# Side-chain swaps in a minibinder for a biotin carboxyl carrier protein

The target was the biotin carboxyl carrier protein subunit of acetyl-CoA carboxylase from a Euryarchaeota archaeon.

Target sequence: MVEDTPYRVEIQDLLHAPTADRDAPGTASTAGRVEVRPPMPGRIVRVAVKPGDRVARHAPLAVLEAMKMQNEIPAPVAGHVREVRVKVGQGVLASDVLVVLEPE

Starting binder: SAARARLPYALMYAYFALARERGEFDDELEDDLLEIARRARSPREALRRARRLFRRFGLARDFRRFRRDFERVVYA

Predicted structure:
Amino acid sequence: MVEDTPYRVEIQDLLHAPTADRDAPGTASTAGRVEVRPPMPGRIVRVAVKPGDRVARHAPLAVLEAMKMQNEIPAPVAGHVREVRVKVGQGVLASDVLVVLEPE
Amino acid sequence: SAARARLPYALMYAYFALARERGEFDDELEDDLLEIARRARSPREALRRARRLFRRFGLARDFRRFRRDFERVVYA
């Protein structure tokens, strides 16, 4: 699996080691919600959560198939699932939001 | 080159963008695009091979959109 370093620097690396902003850690967030996106384009082959579910950090949210490999998409924070925006069989791009979490 | 290194990602990006739009996935097309990513030495060669591939799959009308998405990513 290739590192996503340039992508990470542009999008996710804003919270890397430097001064934290007011948003939740891990991934970009707004107003206490965390939007979970795939690391690459692919097809959703499993959705492991429903709106209202409580998830621990690292809990599987979905599985993406890309380049003939299955990639588990983990929760970047513990919290509650506010929205699930994808279905099994759906194609997604790296810019698509899969799940919206409300951190605890 | 930087563009050559991006060939697998750019081809898969353009493929999944098209598949998402059409609502149809074709494992053979995906496999053949991955083979192009391995063999092509440049984005131009990759597009020549992909154009022939799209014609063989009956997707000639979709190639312009595929190319546009591919070029946006491979030269980014």

None of these binders was made or tested, so all structures and binding effects are predictions.

## The first helix and the target's Pro41 and Met67

In trial 1, Phe16Gln weakened the predicted association relative to the starting design, the first reference. Phe16, in the binder's first helix, had rested on the target's Pro41 and Gly42, whereas the variant could not be placed with confidence. A polar amide probably suited this small nonpolar patch less well, and Phe16 was kept.

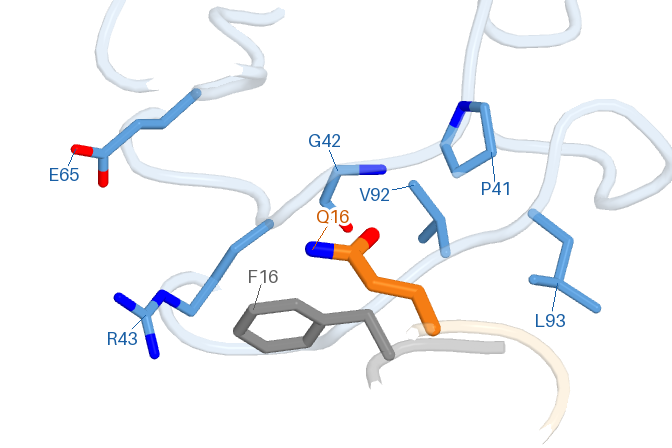
Phe16Gln, with the old side chain in gray, the new one in orange and target residues, including Pro41 and Gly42, in blue. The close-ups each come from a single predicted structure, whose polar contacts are dashed; the text counts only contacts that most of the models share.

Trial 2 set Pro8Met against the reference, and its predicted binding was superior. Pro8, in the binder's first helix, had only grazed the target's Met67. Methionine packed against both Met67 and Ile11 of the target, and the binder shifted position. The longer nonpolar side chain may have helped, as may removing a proline from a helix. This variant became the reference.

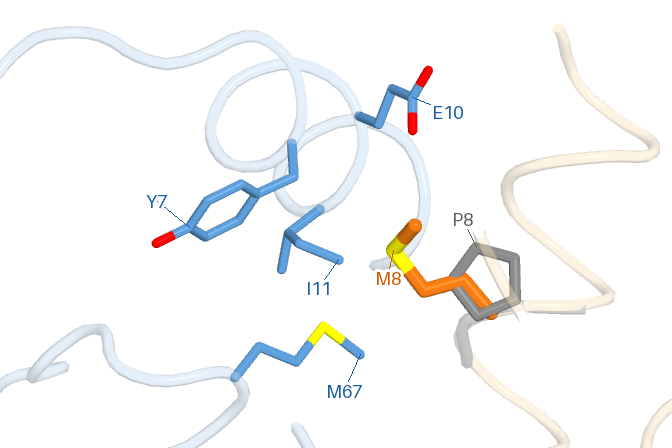
Pro8Met near target Ile11 and Met67, with the old binder laid onto the new pose.

## Around the target's Leu93, Gly91 and Arg43

Carrying Ala17Leu + Asp31Ser in trial 3, the binder was expected to attach far less firmly. Its Ala17 had touched the target's Leu93, while Asp31, in its second helix, had formed a salt bridge with the target's Lys68. No reliable pose emerged to distinguish crowding by leucine from loss of the charge pair, and both swaps were dropped.

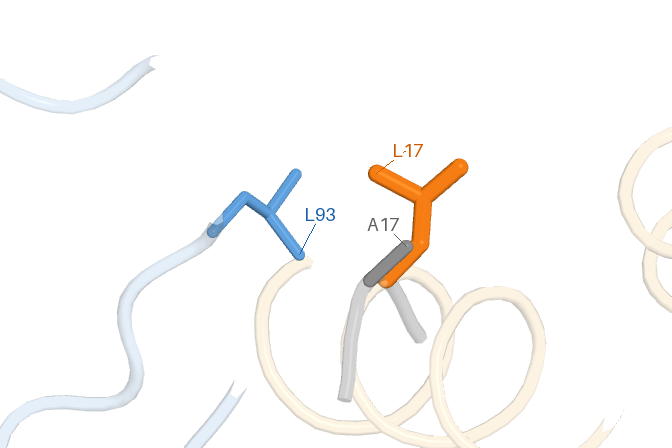
Ala17Leu beside target Leu93.

The predicted effect of Phe16Glu + Ala17Arg in trial 4 was much weaker binding, so the reference stood. These binder positions had covered the target's Pro41, Gly42, Ala66 and Leu93. The new contacts were uncertain, but charged groups are costly to pull out of water, and this nonpolar surface probably offered little in return.

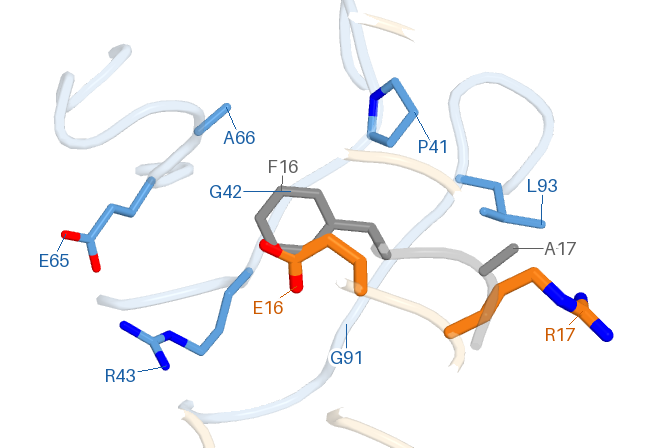
Phe16Glu + Ala17Arg near target Pro41, Gly42, Ala66 and Leu93.

Trial 5 assessed Arg20Lys + Phe25Asn, which was modelled to bind far less strongly than the reference. The binder's Arg20 had lain along target Gly91 and Leu93 and paired with target Asp96. Phe25, in the binder's adjoining loop, had covered target Arg43 and Gly91. The variant lacked a dependable pose and was discarded. Since lysine preserved the charge, losing the ring seemed the likelier cause.

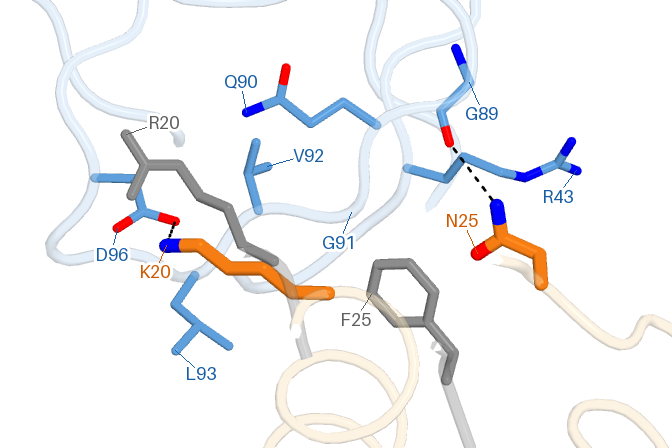
Arg20Lys + Phe25Asn near target Arg43, Gly91, Leu93 and Asp96.

Relative to the reference, Met12Leu + Phe25Gln in trial 6 greatly weakened the computed association and was not kept. The binder's Met12 had leaned on the target's Met67, but the variant's placement was unresolved. Leucine may have fitted there poorly, or glutamine may have been no substitute for a flat ring over target Arg43 and Gly91.

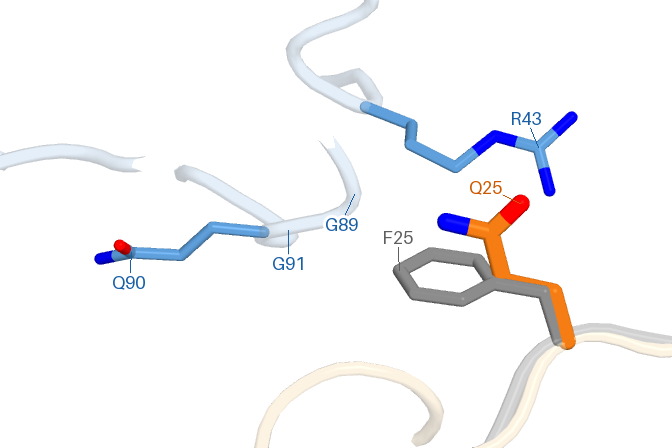
Phe25Gln near target Arg43 and Gly91, with the variant laid onto the earlier design's pose.

When Tyr13Trp + Phe25Tyr was compared with the reference in trial 7, its predicted binding was far inferior. The binder's Tyr13 had sat against target Pro41 and Leu93. Both swaps preserved aromatic character while adding bulk, which suggested limited room at one site or both, although no trustworthy pose confirmed this. Neither was retained.

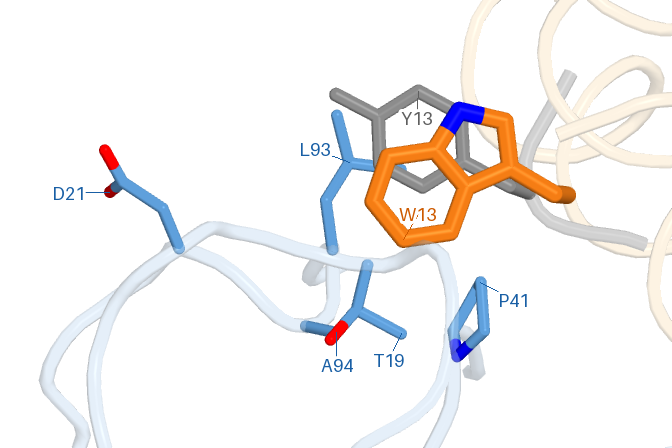
Tyr13Trp near target Pro41, Leu93 and Ala94.

## The Pro41 patch and the binder's loop

With Phe16Leu in trial 8, the binder was predicted to hold on much less firmly, and the swap was rejected. The ring's packing on target Pro41, Gly42 and Ala66 gave way to an uncertain arrangement. Because leucine is also nonpolar, hydrophobicity alone was apparently insufficient here, and shape probably mattered.

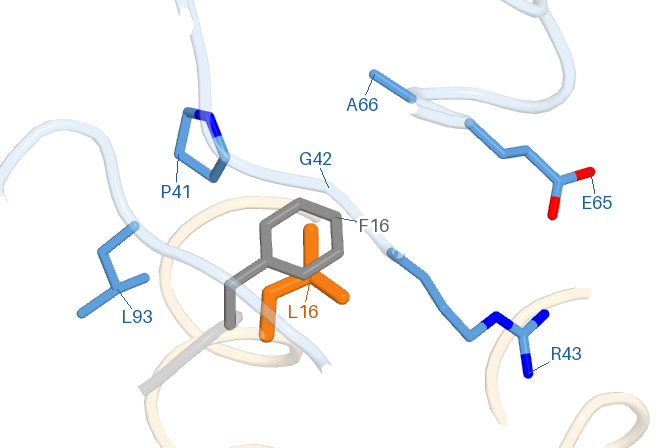
Phe16Leu near target Pro41, Gly42 and Ala66.

In trial 9, the expected result of Ala17Gln + Asp27Val was far weaker binding. Glutamine put a longer, polar group where alanine had met target Leu93, and valine removed a second-helix charge that had paired with target Lys68. Either could have been responsible, as the variant had no convincing placement. The reference was unchanged.

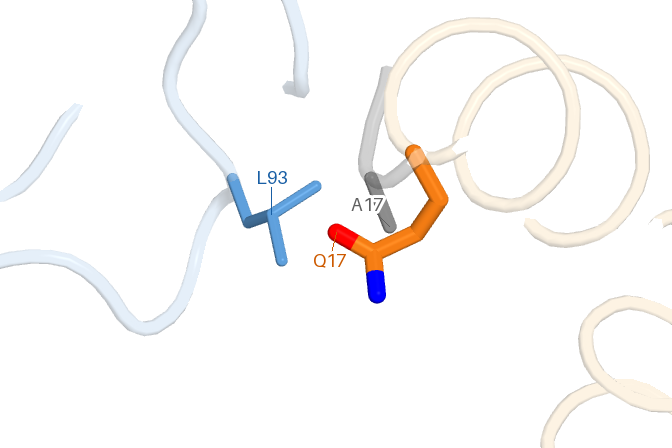
Ala17Gln beside target Leu93.

Trial 10 examined Arg4Leu + Phe25Ile, computed to bind much less strongly than the reference. The binder's Arg4 had made no lasting target contact, so suspicion fell on the loop, where branched isoleucine might not cover target Arg43 and Gly91 as the ring had. The new contacts could not be established, and the pair was dropped.

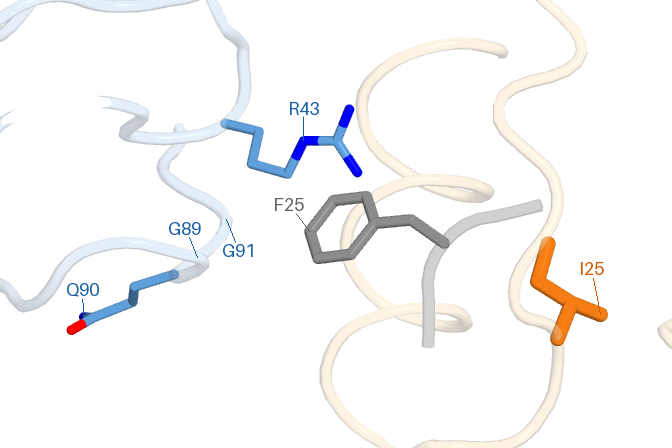
Phe25Ile near target Arg43 and Gly91, with the variant laid onto the earlier design's pose.

In trial 11, Phe25Tyr + Val73Tyr weakened the modelled association relative to the reference and was set aside. Val73, in the binder's fourth helix, had not steadily touched the target. The added hydroxyl at position 25 may have been unwelcome near target Arg43 and Gly91, but the pose was uncertain and an indirect effect from position 73 remained possible.

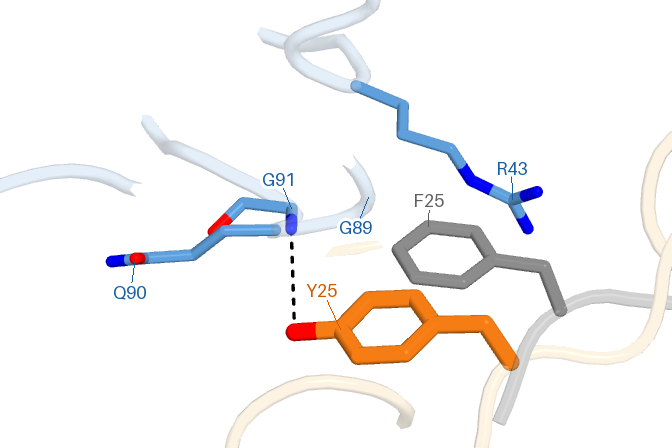
Phe25Tyr near target Arg43, Gly89, Gln90 and Gly91.

Set against the reference in trial 12, Tyr9Leu showed far inferior predicted binding. Tyr9, in the binder's first helix, had packed on target Pro41, and no clear pose survived its replacement. Aromatic faces often stack well on proline, a fit that leucine perhaps could not reproduce. Tyrosine stayed.

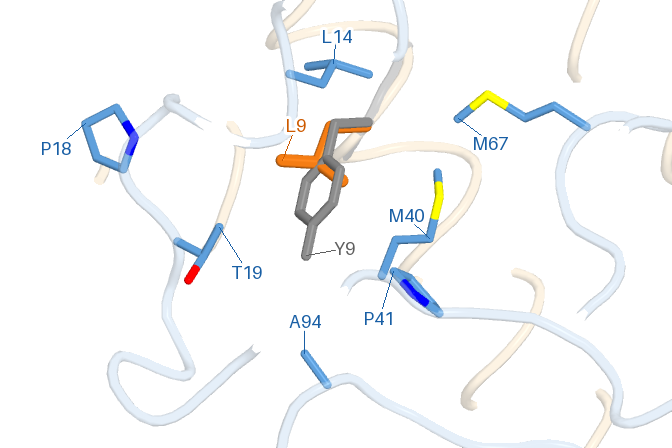
Tyr9Leu near target Met40 and Pro41, with the variant laid onto the earlier design's pose.

Carrying Phe16Tyr in trial 13, the binder was expected to attach less firmly. Tyrosine preserved the packing on target Pro41, Gly42 and Ala66 and added a hydrogen bond to the backbone of target Met67. These contacts did not explain the loss, though the bond may not have repaid the cost of stripping water from the hydroxyl. The swap was not kept.

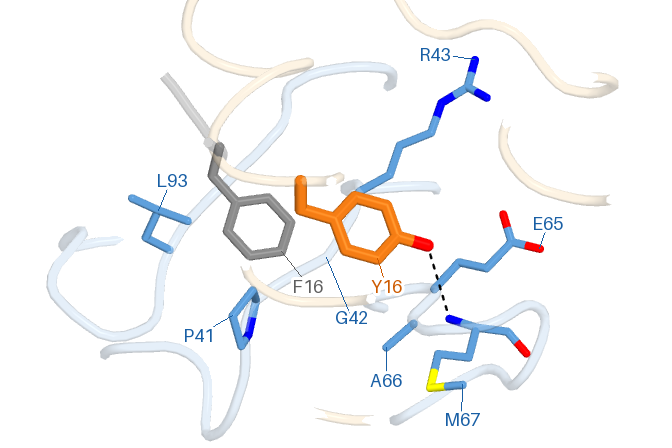
Phe16Tyr near target Pro41, Gly42, Ala66 and Met67.

The computed effect of Tyr9Trp + Glu30Lys in trial 14 was much weaker binding, leaving the reference in place. Tryptophan enlarged the ring that had met target Pro41. The binder's Glu30 had brushed target Met67 and Lys68, so lysine there risked charge repulsion. Without a reliable pose, neither explanation could be preferred.

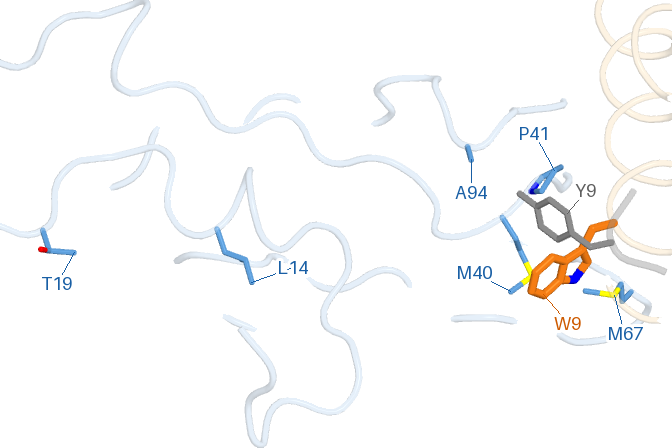
Tyr9Trp near target Met40, Pro41 and Met67.

## The rim and centre of the interface

Trial 15 assessed Glu21Arg + Asp26Tyr, predicted to bind about as strongly as the reference. Neither binder position, in the first helix and loop respectively, held a steady target contact before or after, which probably explained the tolerance. Elsewhere, binder Phe25 reached target Gly89 and binder Glu30 paired with target Lys68, while binder Phe16 left target Ala66. The swaps were not carried forward.

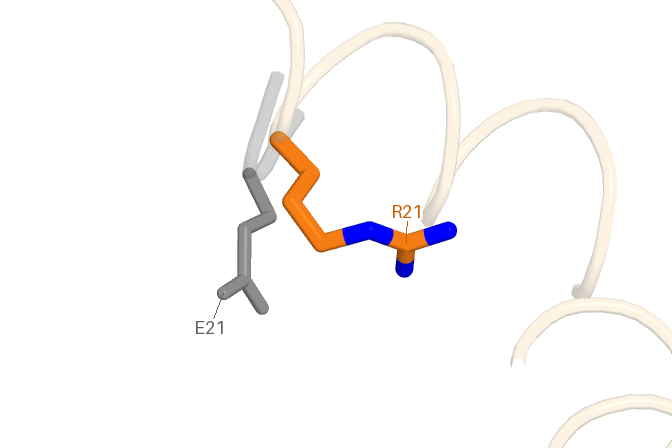
Glu21Arg, with no target residue close enough to be drawn.

Relative to the reference, Tyr13Asn + Phe16Val in trial 16 greatly strengthened the predicted association. The binder's Asn13 only skimmed target Pro41 and Leu93, where tyrosine had packed. Its Val16 still met target Pro41 and Gly42 but exchanged Ala66 for Gly91 and Leu93. Binder Tyr9 also gained packing on target Met40, as did binder Glu30 on target Lys68.

The smaller side chains may together have let the helix seat more snugly, although neither swap was tried alone. This variant became the reference.

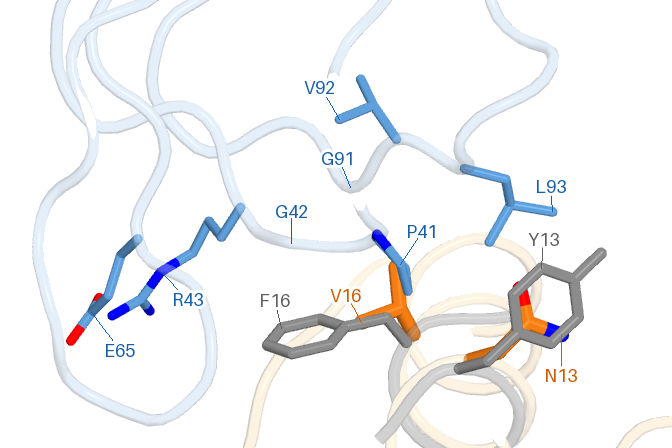
Tyr13Asn + Phe16Val near target Pro41, Gly42, Gly91 and Leu93.

## The target's backbone and its Met67–Lys68 loop

Trial 17 compared Met12Asn + Arg20Lys with that reference, and its modelled binding was superior. The binder's Asn12 kept the contact with target Met67 and added a hydrogen bond to the backbone of target Pro41. Its Lys20 preserved arginine's packing and the salt bridge to target Asp96, while also touching target Val92 and hydrogen bonding to the backbone of target Gly91.

These bonds plausibly outweighed the packing lost between binder Met8 and target Met67, and between binder Ala17 and target Leu93. The pair entered the reference, showing that Arg20Lys, discarded in trial 5, could be accommodated in different company.

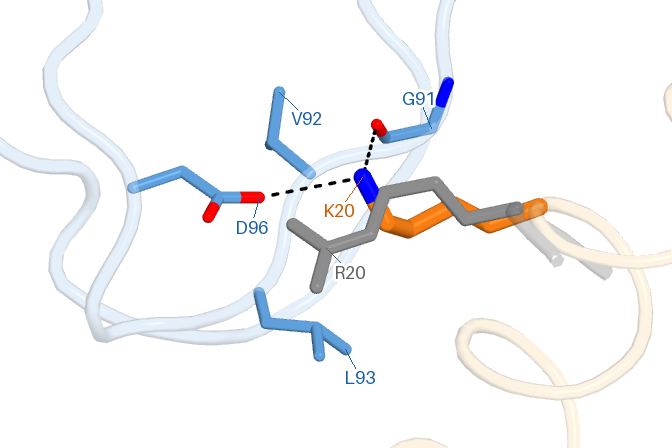
Arg20Lys near target Gly91, Val92, Leu93 and Asp96.

With Asn12Met + Glu30His in trial 18, the binder was predicted to attach less firmly. Methionine still touched target Met67 but lost the bond to target Pro41, while histidine gave up packing on target Lys68 and only grazed Met67. The binder shifted, gaining some nonpolar contacts along its first helix. However, its Lys20 lost the bond to target Gly91, its Phe25 left that glycine, and its Asp27 parted from target Lys68. The lost polar contacts probably mattered more than the gains, and the reference stood.

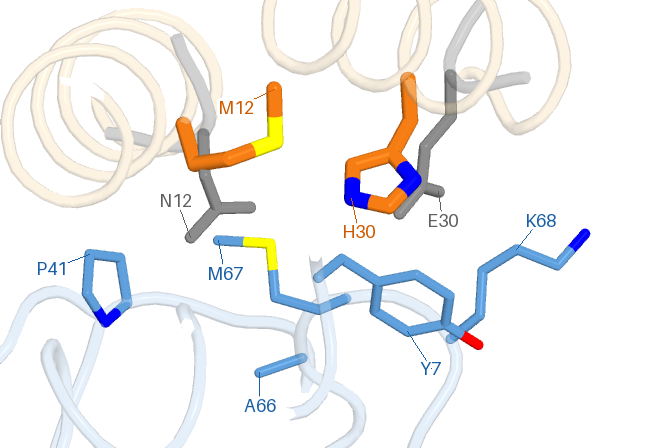
Asn12Met + Glu30His near target Pro41, Met67 and Lys68.

In trial 19, the expected effect of Phe25Gly + Leu34Glu was far weaker binding. Glycine abandoned the loop's contacts with target Arg43 and Gly91. Glu34, in the binder's second helix, packed on target Met67 and Lys68 as leucine had and added a salt bridge to that lysine. Yet binder Asp27 and Glu30 lost their hold on the lysine, and binder Lys20 lost its backbone bond. The new charge pair may merely have displaced an old one while the ring went unreplaced. Both swaps were dropped.

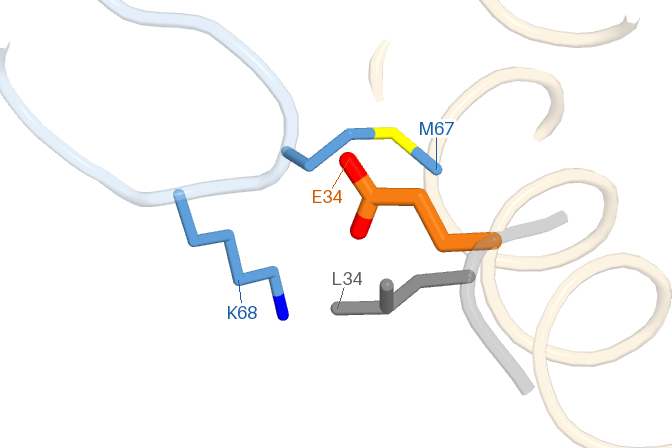
Leu34Glu beside target Met67 and Lys68.

## The whole interface

The best design came from trial 17 and carried Pro8Met + Met12Asn + Tyr13Asn + Phe16Val + Arg20Lys. Its predicted binding was far stronger than that of the starting design, and its interface was modelled with confidence.

Final binder: SAARARLMYALNNAYVALAKERGEFDDELEDDLLEIARRARSPREALRRARRLFRRFGLARDFRRFRRDFERVVYA

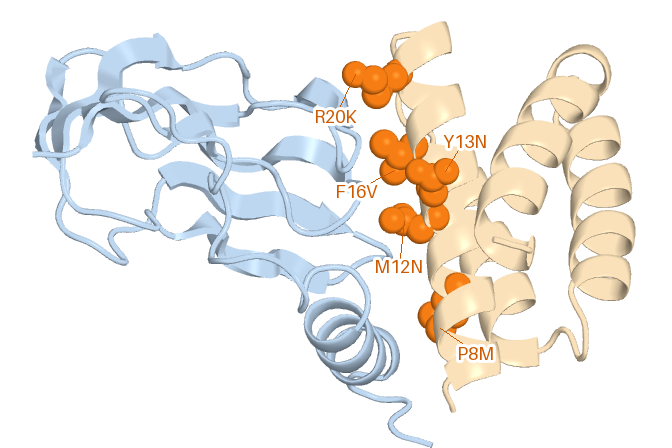
The final complex, with the target in pale blue, the binder in pale orange and side chains that differ from the start as orange spheres.

The predictions favored a first helix fitted closely over the target's Pro41, Gly42 and Leu93, with tyrosine at binder position 9 and the compact pairing of Asn13 and Val16. On either side, they favored the binder's Asn12 and Lys20 together, hydrogen bonding to the target backbone at Pro41 and Gly91, with the lysine also meeting target Asp96. Methionine was preferred to proline at position 8, although its contact with target Met67 did not persist.

Beyond that helix, the favored binder kept Phe25 over target Arg43 and Gly91, Leu34 against target Met67 and Lys68, and the acidic Asp27, Glu30 and Asp31 around that lysine. The predictions argued against leucine at binder position 9 and against glutamine, leucine or tyrosine at 16. On the evidence of paired swaps only, they also discouraged replacing the binder's Phe25, enlarging its Ala17 or removing the acids facing target Lys68.